# Designing a nanobody against a DUF4377 domain-containing protein

The target is a DUF4377 domain-containing protein from Bacteroidota: MRNFILILTAITLASVTCNREGESCHRKITIINHSTNSIVQALNIKNAAGKCFLTGSILLPEEIYEYTNRSCFEDILSAGETFEFYLIDPNHYNTPGIFYDCDSIEIKNTILKHYLLTLDELKSINFTVNYP

The starting nanobody, numbered sequentially along its chain: EVQLVESGGGLVQTGGSLRLSCTASGSISIFYAMGWYRQVPGTQYELVAGIANNGRTVYEDSVKGRFTISRDNAKNTLYLQMNSLKPEDTGMYYCAGFNYRGRGISWGQGTQVTVSS

Predicted structure:
């Protein structure tokens, strides 16, 4: 069972809103496009019924995208759950901000990479996804 | 960094209405999409409604027809009009903005909605 992870970004003035990235609590996943082509990073967004939607944005060569989360990934991925996102060919995903059904044939034909990352996998890559 | 601040939550009776607001510290045009999420304590976060920069909307099935997401670019504000509220709509509601580049998702602090039977 895969869940869309809600991400909290906060500017802290107090310990209650602590946003420090640390060894026991990671709230950020970094995606880096090392290829010579633009790609689209797309989050898997799910409703309460588990229906999957994609929305995303273009990532130019050598650009960085940061997914930030309200809760620590250590807390929400602990039982083998995965953080899920897609890299999509921008030549077929030319309208950013559109919500796509994950199961549509247009989307299936444009996926460059589908990531299903467990906490252990994220740790092994230091919460940094290098594409390709 | 653009900050998001939710308001408009509160205690309301079944069948009542609330309007949530999410005011940005800068232009919301930097987001390719925005959305409202909710969490019932002890449960996972769920998307309630989303709106893309081209105006397309999505809704969770259980709120479709009762909730309306909208945005006002001039006021840099995202809204959620919540009608015909039910006890199962109770939860903490969060505003989210999906950034184009350099910064993933901007989140608000949340506003509590409590619907009494």
């Amino acid at each position: 069972m895969r869940n869309f992870i809600l991400i909290l970004t906060a500017i802290t003035l107090a310990s209650v809103t602590c946003n420090r990235e640390g060894e026991s609590c990671h709230r950020k996943i970094t995606i880096i496009n090392h290829s010579t082509n633009s790609i689209v990073q797309a989050l898997n967004i799910k409703n309460a019924a588990g229906k999957c939607f994609l929305t995303g944005s273009i990532l130019l060569p050598e650009e960085i995208y940061e997914y930030t989360n309200r809760s620590c990934f250590e807390d929400i991925l602990s039982a083998g759950e995965t953080f899920e996102f897609y890299l999509i060919d921008p030549n077929h995903y030319n309208t950013p901000g559109i919500f796509y059904d994950c199961d549509s044939i247009e989307i299936k034909n444009t996926i460059l990479k589908h990531y299903l990352l467990t906490l252990d996998e994220l740790k092994s890559i230091n919460f940094t996804v290098n594409y390709p | 960094e653009v900050q998001l601040v939710e308001s408009g939550g509160g205690l309301v009776q079944t069948g009542g209405s609330l309007r949530l607001s999410c005011t940005a510290s800068g232009s919301i045009s930097i987001f390719y999409a925005m959305g409202w999420y909710r969490q019932v304590p002890g449960t996972q976060y769920e998307l309630v409604a989303g709106i893309a920069n081209n105006g397309r909307t999505v809704y969770e099935d259980s709120v479709k027809g009762r909730f309306t997401i909208s945005r006002d670019n001039a006021k840099n504000t995202l809204y959620l009009q919540m009608n015909s509220l039910k006890p199962e709509d109770t939860g903490m509601y969060y505003c989210a903005g999906f950034n184009y580049r350099g910064r993933g998702i901007s989140w608000g602090q949340g506003t509590q909605v409590t619907v009494s039977s």

Every structure and effect on binding described here comes from computation, not experiment.

## G104W

The G104W mutant shows reduced predicted binding. In the starting design, CDR3 residue G104 hydrogen-bonds through its backbone to target Y65 and E66. Tryptophan may be too bulky for that close approach, but the mutant cannot be placed with confidence, so its contacts are unknown. Glycine stays.

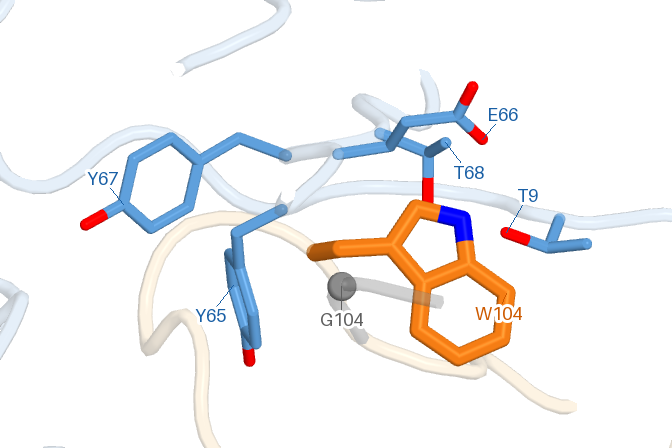
G104W laid onto the starting pose near target Y65 and E66, with the old side chain gray, the new one orange and target residues blue. Dashes in these pictures mark polar contacts in a single prediction; the description keeps to bonds found in a majority of the models.

## F98H

The F98H substitution, in CDR3, greatly enhances predicted affinity. Phenylalanine packs against target L43 and I45, whereas histidine only grazes these and T55. Elsewhere, binder Y32 gains a hydrogen bond to target Y65 and binder L47 reaches target F99, though some other packing is lost. The smaller, more polar ring may let its neighbors settle better. This becomes the best design so far.

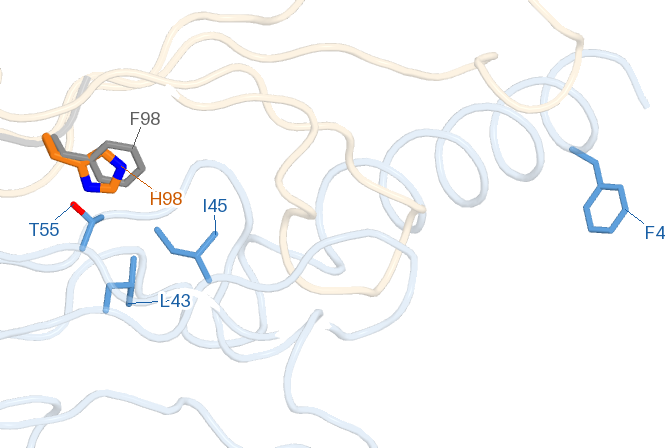
F98H beside target L43, I45 and T55.

## Y32D

Should Y32D be made, recognition of the target is expected to deteriorate sharply. This CDR1 tyrosine hydrogen-bonds to target Q41 and Y65 and lies against T55, G56, S57 and G97. Aspartate is probably too short to keep those contacts, although no reliable pose emerges to confirm it. The substitution is set aside.

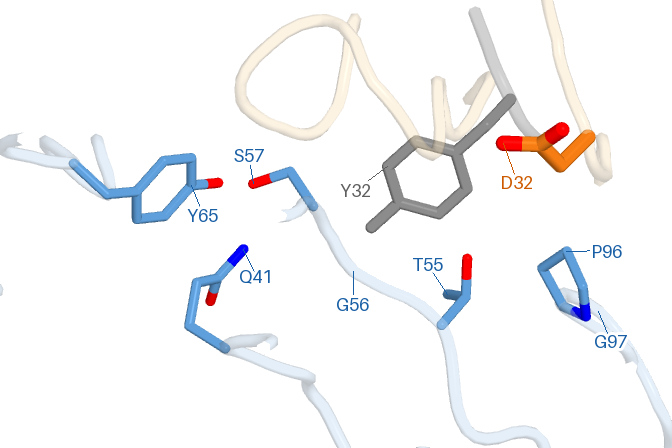
Y32D near target Q41, T55, G56, S57, Y65 and G97.

## Y32D and Y100R

The Y32D/Y100R mutant shows weaker modelled binding than the best design so far. D32 gives up the tyrosine's hydrogen bonds and merely brushes the target. In CDR3, R100 lightly touches target S57, much as Y100 does, while binder N99 loses its backbone bond to target Y65. The drop is milder than with Y32D alone, but neither substitution is kept.

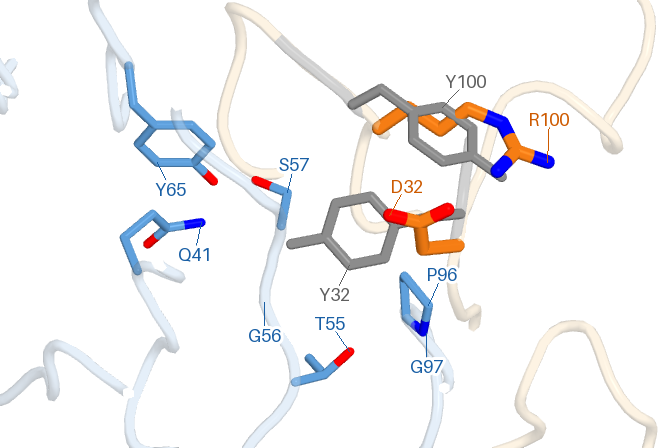
Y32D and Y100R, with target Q41, S57, Y65 and P96.

## N99R

The N99R substitution, in CDR3, enhances predicted affinity. Asparagine and arginine make the same backbone hydrogen bond to target Y65, so the contacts do not explain the gain. R99 joins H98 in the best design so far.

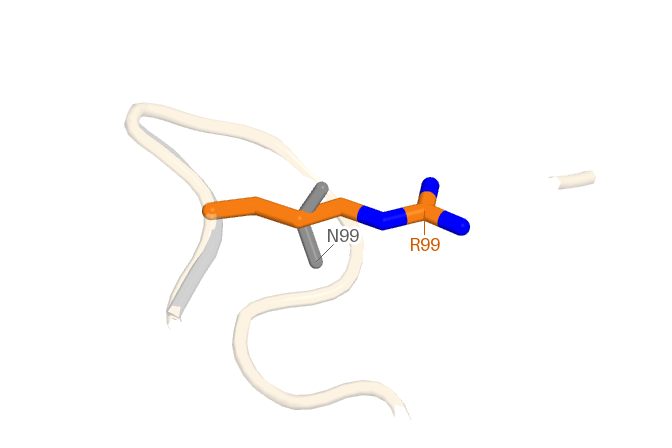
N99R, with no target residue close enough to be drawn.

## Y32F

With Y32F, recognition of the target is predicted to deteriorate. Phenylalanine still rests on target G56, S57 and G97, but loses the packing on T55 and, lacking a hydroxyl, cannot bond to Q41 or Y65. In this pose, the ring alone seems an incomplete replacement. Tyrosine stays.

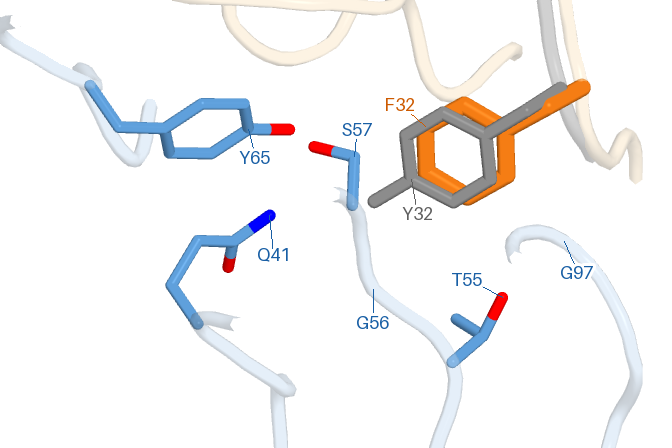
Y32F among target Q41, T55, G56, S57, Y65 and G97.

## A52F and V58I

The A52F/V58I mutant, altered in CDR2, shows greatly reduced predicted binding. A52 only skims target G97, I98 and F99, while F52 presses on F99. I58 keeps valine's contact with target F99 and adds F53. However, binder A33 and L47 both lose their hold on target F99. The added bulk may crowd this patch, though neither substitution can be blamed alone. Both are dropped.

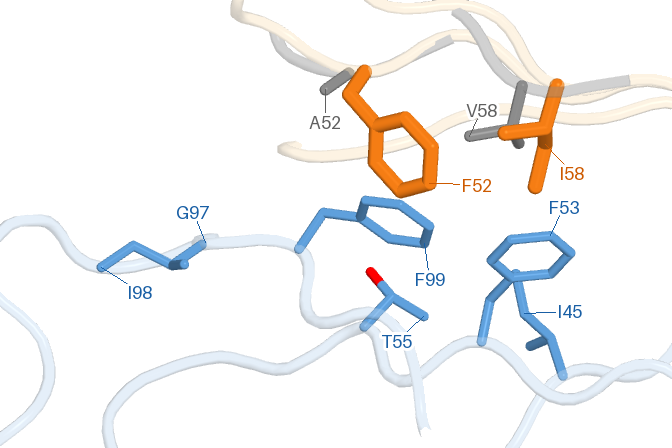
A52F and V58I around target F53, G97, I98 and F99.

## R103D

The R103D substitution reduces computed affinity. Either residue at this CDR3 position makes only glancing contact with target E66. Putting a negative charge near that glutamate could be unfavorable, although no salt bridge is lost. Arginine is retained.

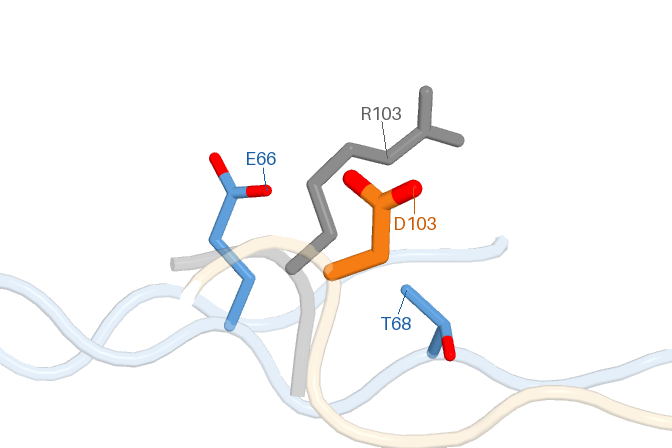
R103D near target E66 and T68.

## G102N

Should G102N be made, recognition is expected to worsen. G102, in CDR3, pairs backbone to backbone with target E66. Asparagine instead bonds to the backbone of target I64, using both its main chain and its side chain. Glycine's flexibility may allow a better alignment with this strand, and it stays.

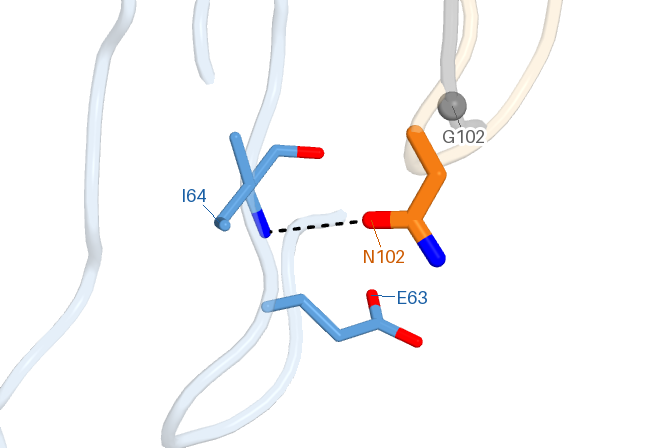
G102N beside target E63 and I64.

## H98Y

The H98Y mutant shows much weaker predicted binding. Histidine now packs on target T55, and tyrosine adds I45. Meanwhile, the binder's framework loses contacts: Q44 with target I76 and T82, and W107 with target N69. As with phenylalanine, a larger ring reaches I45 yet fares worse, perhaps because it shifts the rest of the nanobody. H98 remains.

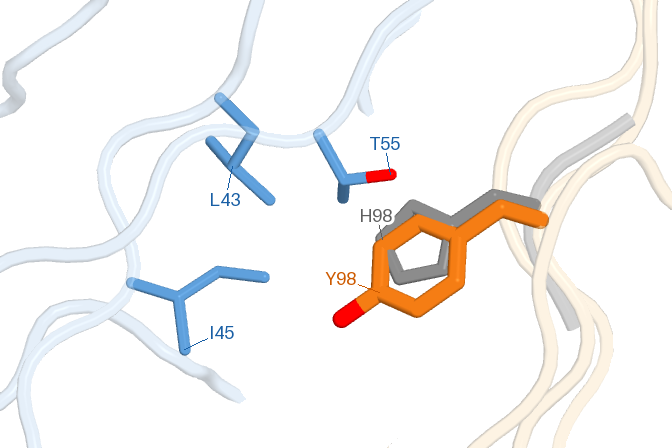
H98Y against target L43, I45 and T55.

## V58I and R103D

Together, V58I and R103D greatly reduce predicted affinity. Binder I58 again adds target F53 to its contact with F99, while D103 only grazes target E66 and T68. The loss exceeds that from R103D alone, suggesting that isoleucine carries a cost despite its extra packing. Neither is kept.

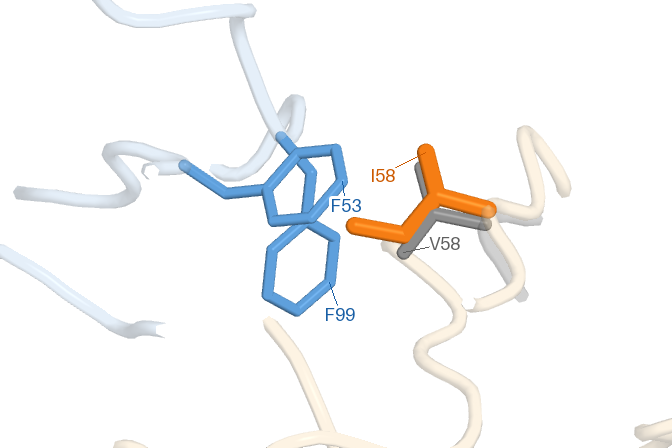
V58I beside target F53 and F99.

## Y32D and Y100R with R99 in place

If Y32D and Y100R are made in the design carrying R99, recognition is predicted to deteriorate. D32 packs on target P96 and G97 but lacks the bonds to Q41 and Y65. Position 100 trades a backbone bond with target S57 for one with I58, and arginine packs on P96. Binder R99, Y45 and W107 also lose contacts, which may outweigh those gains. The pair is set aside.

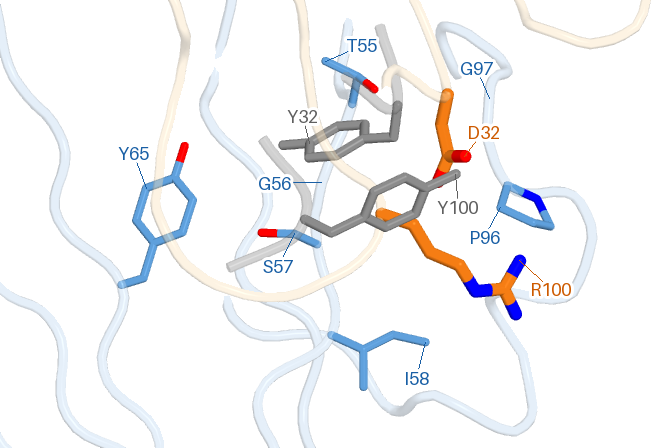
Y32D and Y100R near target S57, I58, Y65, P96 and G97.

## Y100R and R103D

The Y100R/R103D mutant shows far poorer modelled binding. R100 again bonds to the backbone of target I58, and D103 sits loosely by target Y65 and E66. Binder Y32 loses its bond to target Q41, and binder R99 its bond to target Y65. This is worse than R103D alone, so arginine at 100 appears to add to the cost here. Both are discarded.

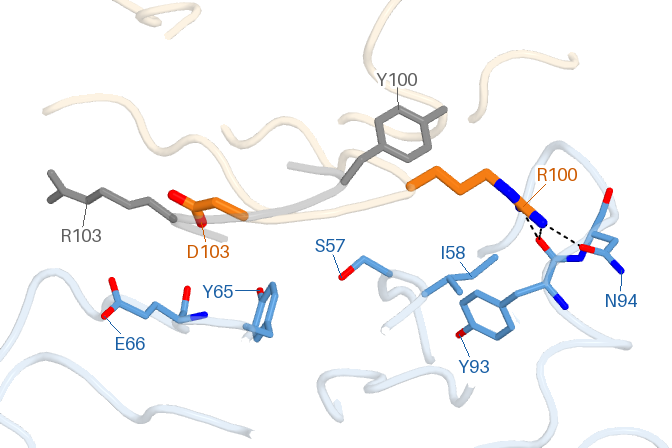
Y100R and R103D, with target S57, I58, Y65 and E66.

## V58M

The V58M substitution sharply reduces predicted affinity. Like isoleucine, methionine reaches target F53 as well as F99. No lost contact explains the result, but both larger side chains fare poorly, suggesting limited room. Valine stays.

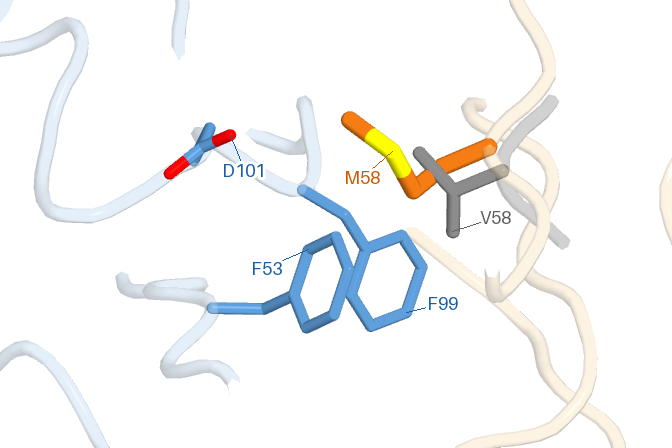
V58M near target F53, F99 and D101.

## Y32D and A52S

Should Y32D and A52S be made together, recognition is expected to improve. D32 just brushes target G97, and S52 lightly touches G97 and I98, much as alanine does. The gains appear in CDR3: binder R99 moves its backbone bond from target Y65 to S57, while binder Y100 packs on target V40 and pairs with the backbone of I58. Binder Y45 and L47 lose some packing.

Removing the large tyrosine may let CDR3 settle differently, though the other Y32D mutants show that this is not enough. A52S is never tested alone, so the credit belongs to the pair, and both are kept.

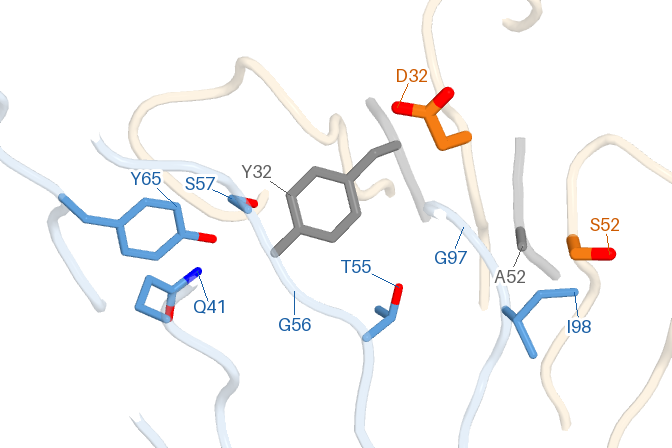
Y32D and A52S near target S57, Y65, G97 and I98.

## What this target wants from a binder

The best design overall carries Y32D, A52S, F98H and N99R. It has a confidently modelled interface and far better predicted binding than the start.

Final sequence: EVQLVESGGGLVQTGGSLRLSCTASGSISIFDAMGWYRQVPGTQYELVAGISNNGRTVYEDSVKGRFTISRDNAKNTLYLQMNSLKPEDTGMYYCAGHRYRGRGISWGQGTQVTVSS

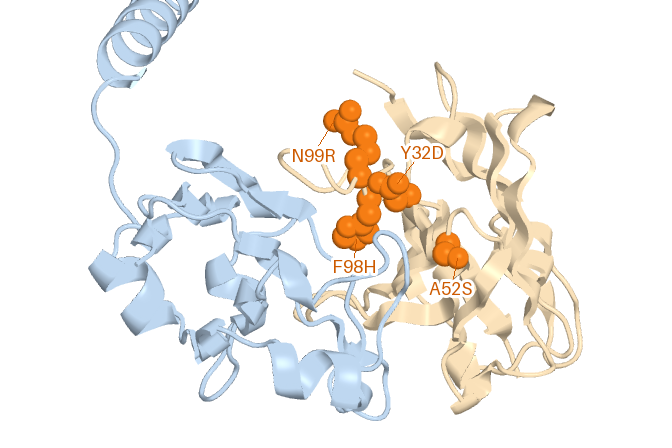
The final complex, with the target pale blue, the binder pale orange and the substituted side chains as orange spheres.

The predictions favor a CDR3 whose backbone bonds to target S57, I58 and E66. They prefer histidine at 98, against target T55, and arginine at 99. Tyrosine at 100 spreads across target V40, S57, I58, Y93 and P96, while glycines at 102 and 104 and arginine at 103 outperform the replacements tried.

Target F99 appears to suit compact hydrophobic partners, supplied by binder A33, L47 and V58. The framework contributes too, though it goes untested: binder Y37 meets target I45, Q44 meets I76, L77 and T82, and Y94, G108 and Q109 gather around R70.

The predictions discourage larger rings at binder position 98, anything bulkier than valine at 58 and a negative charge at 103. Position 32 depends on context: tyrosine is favored beside A52, while aspartate comes out ahead only when paired with S52.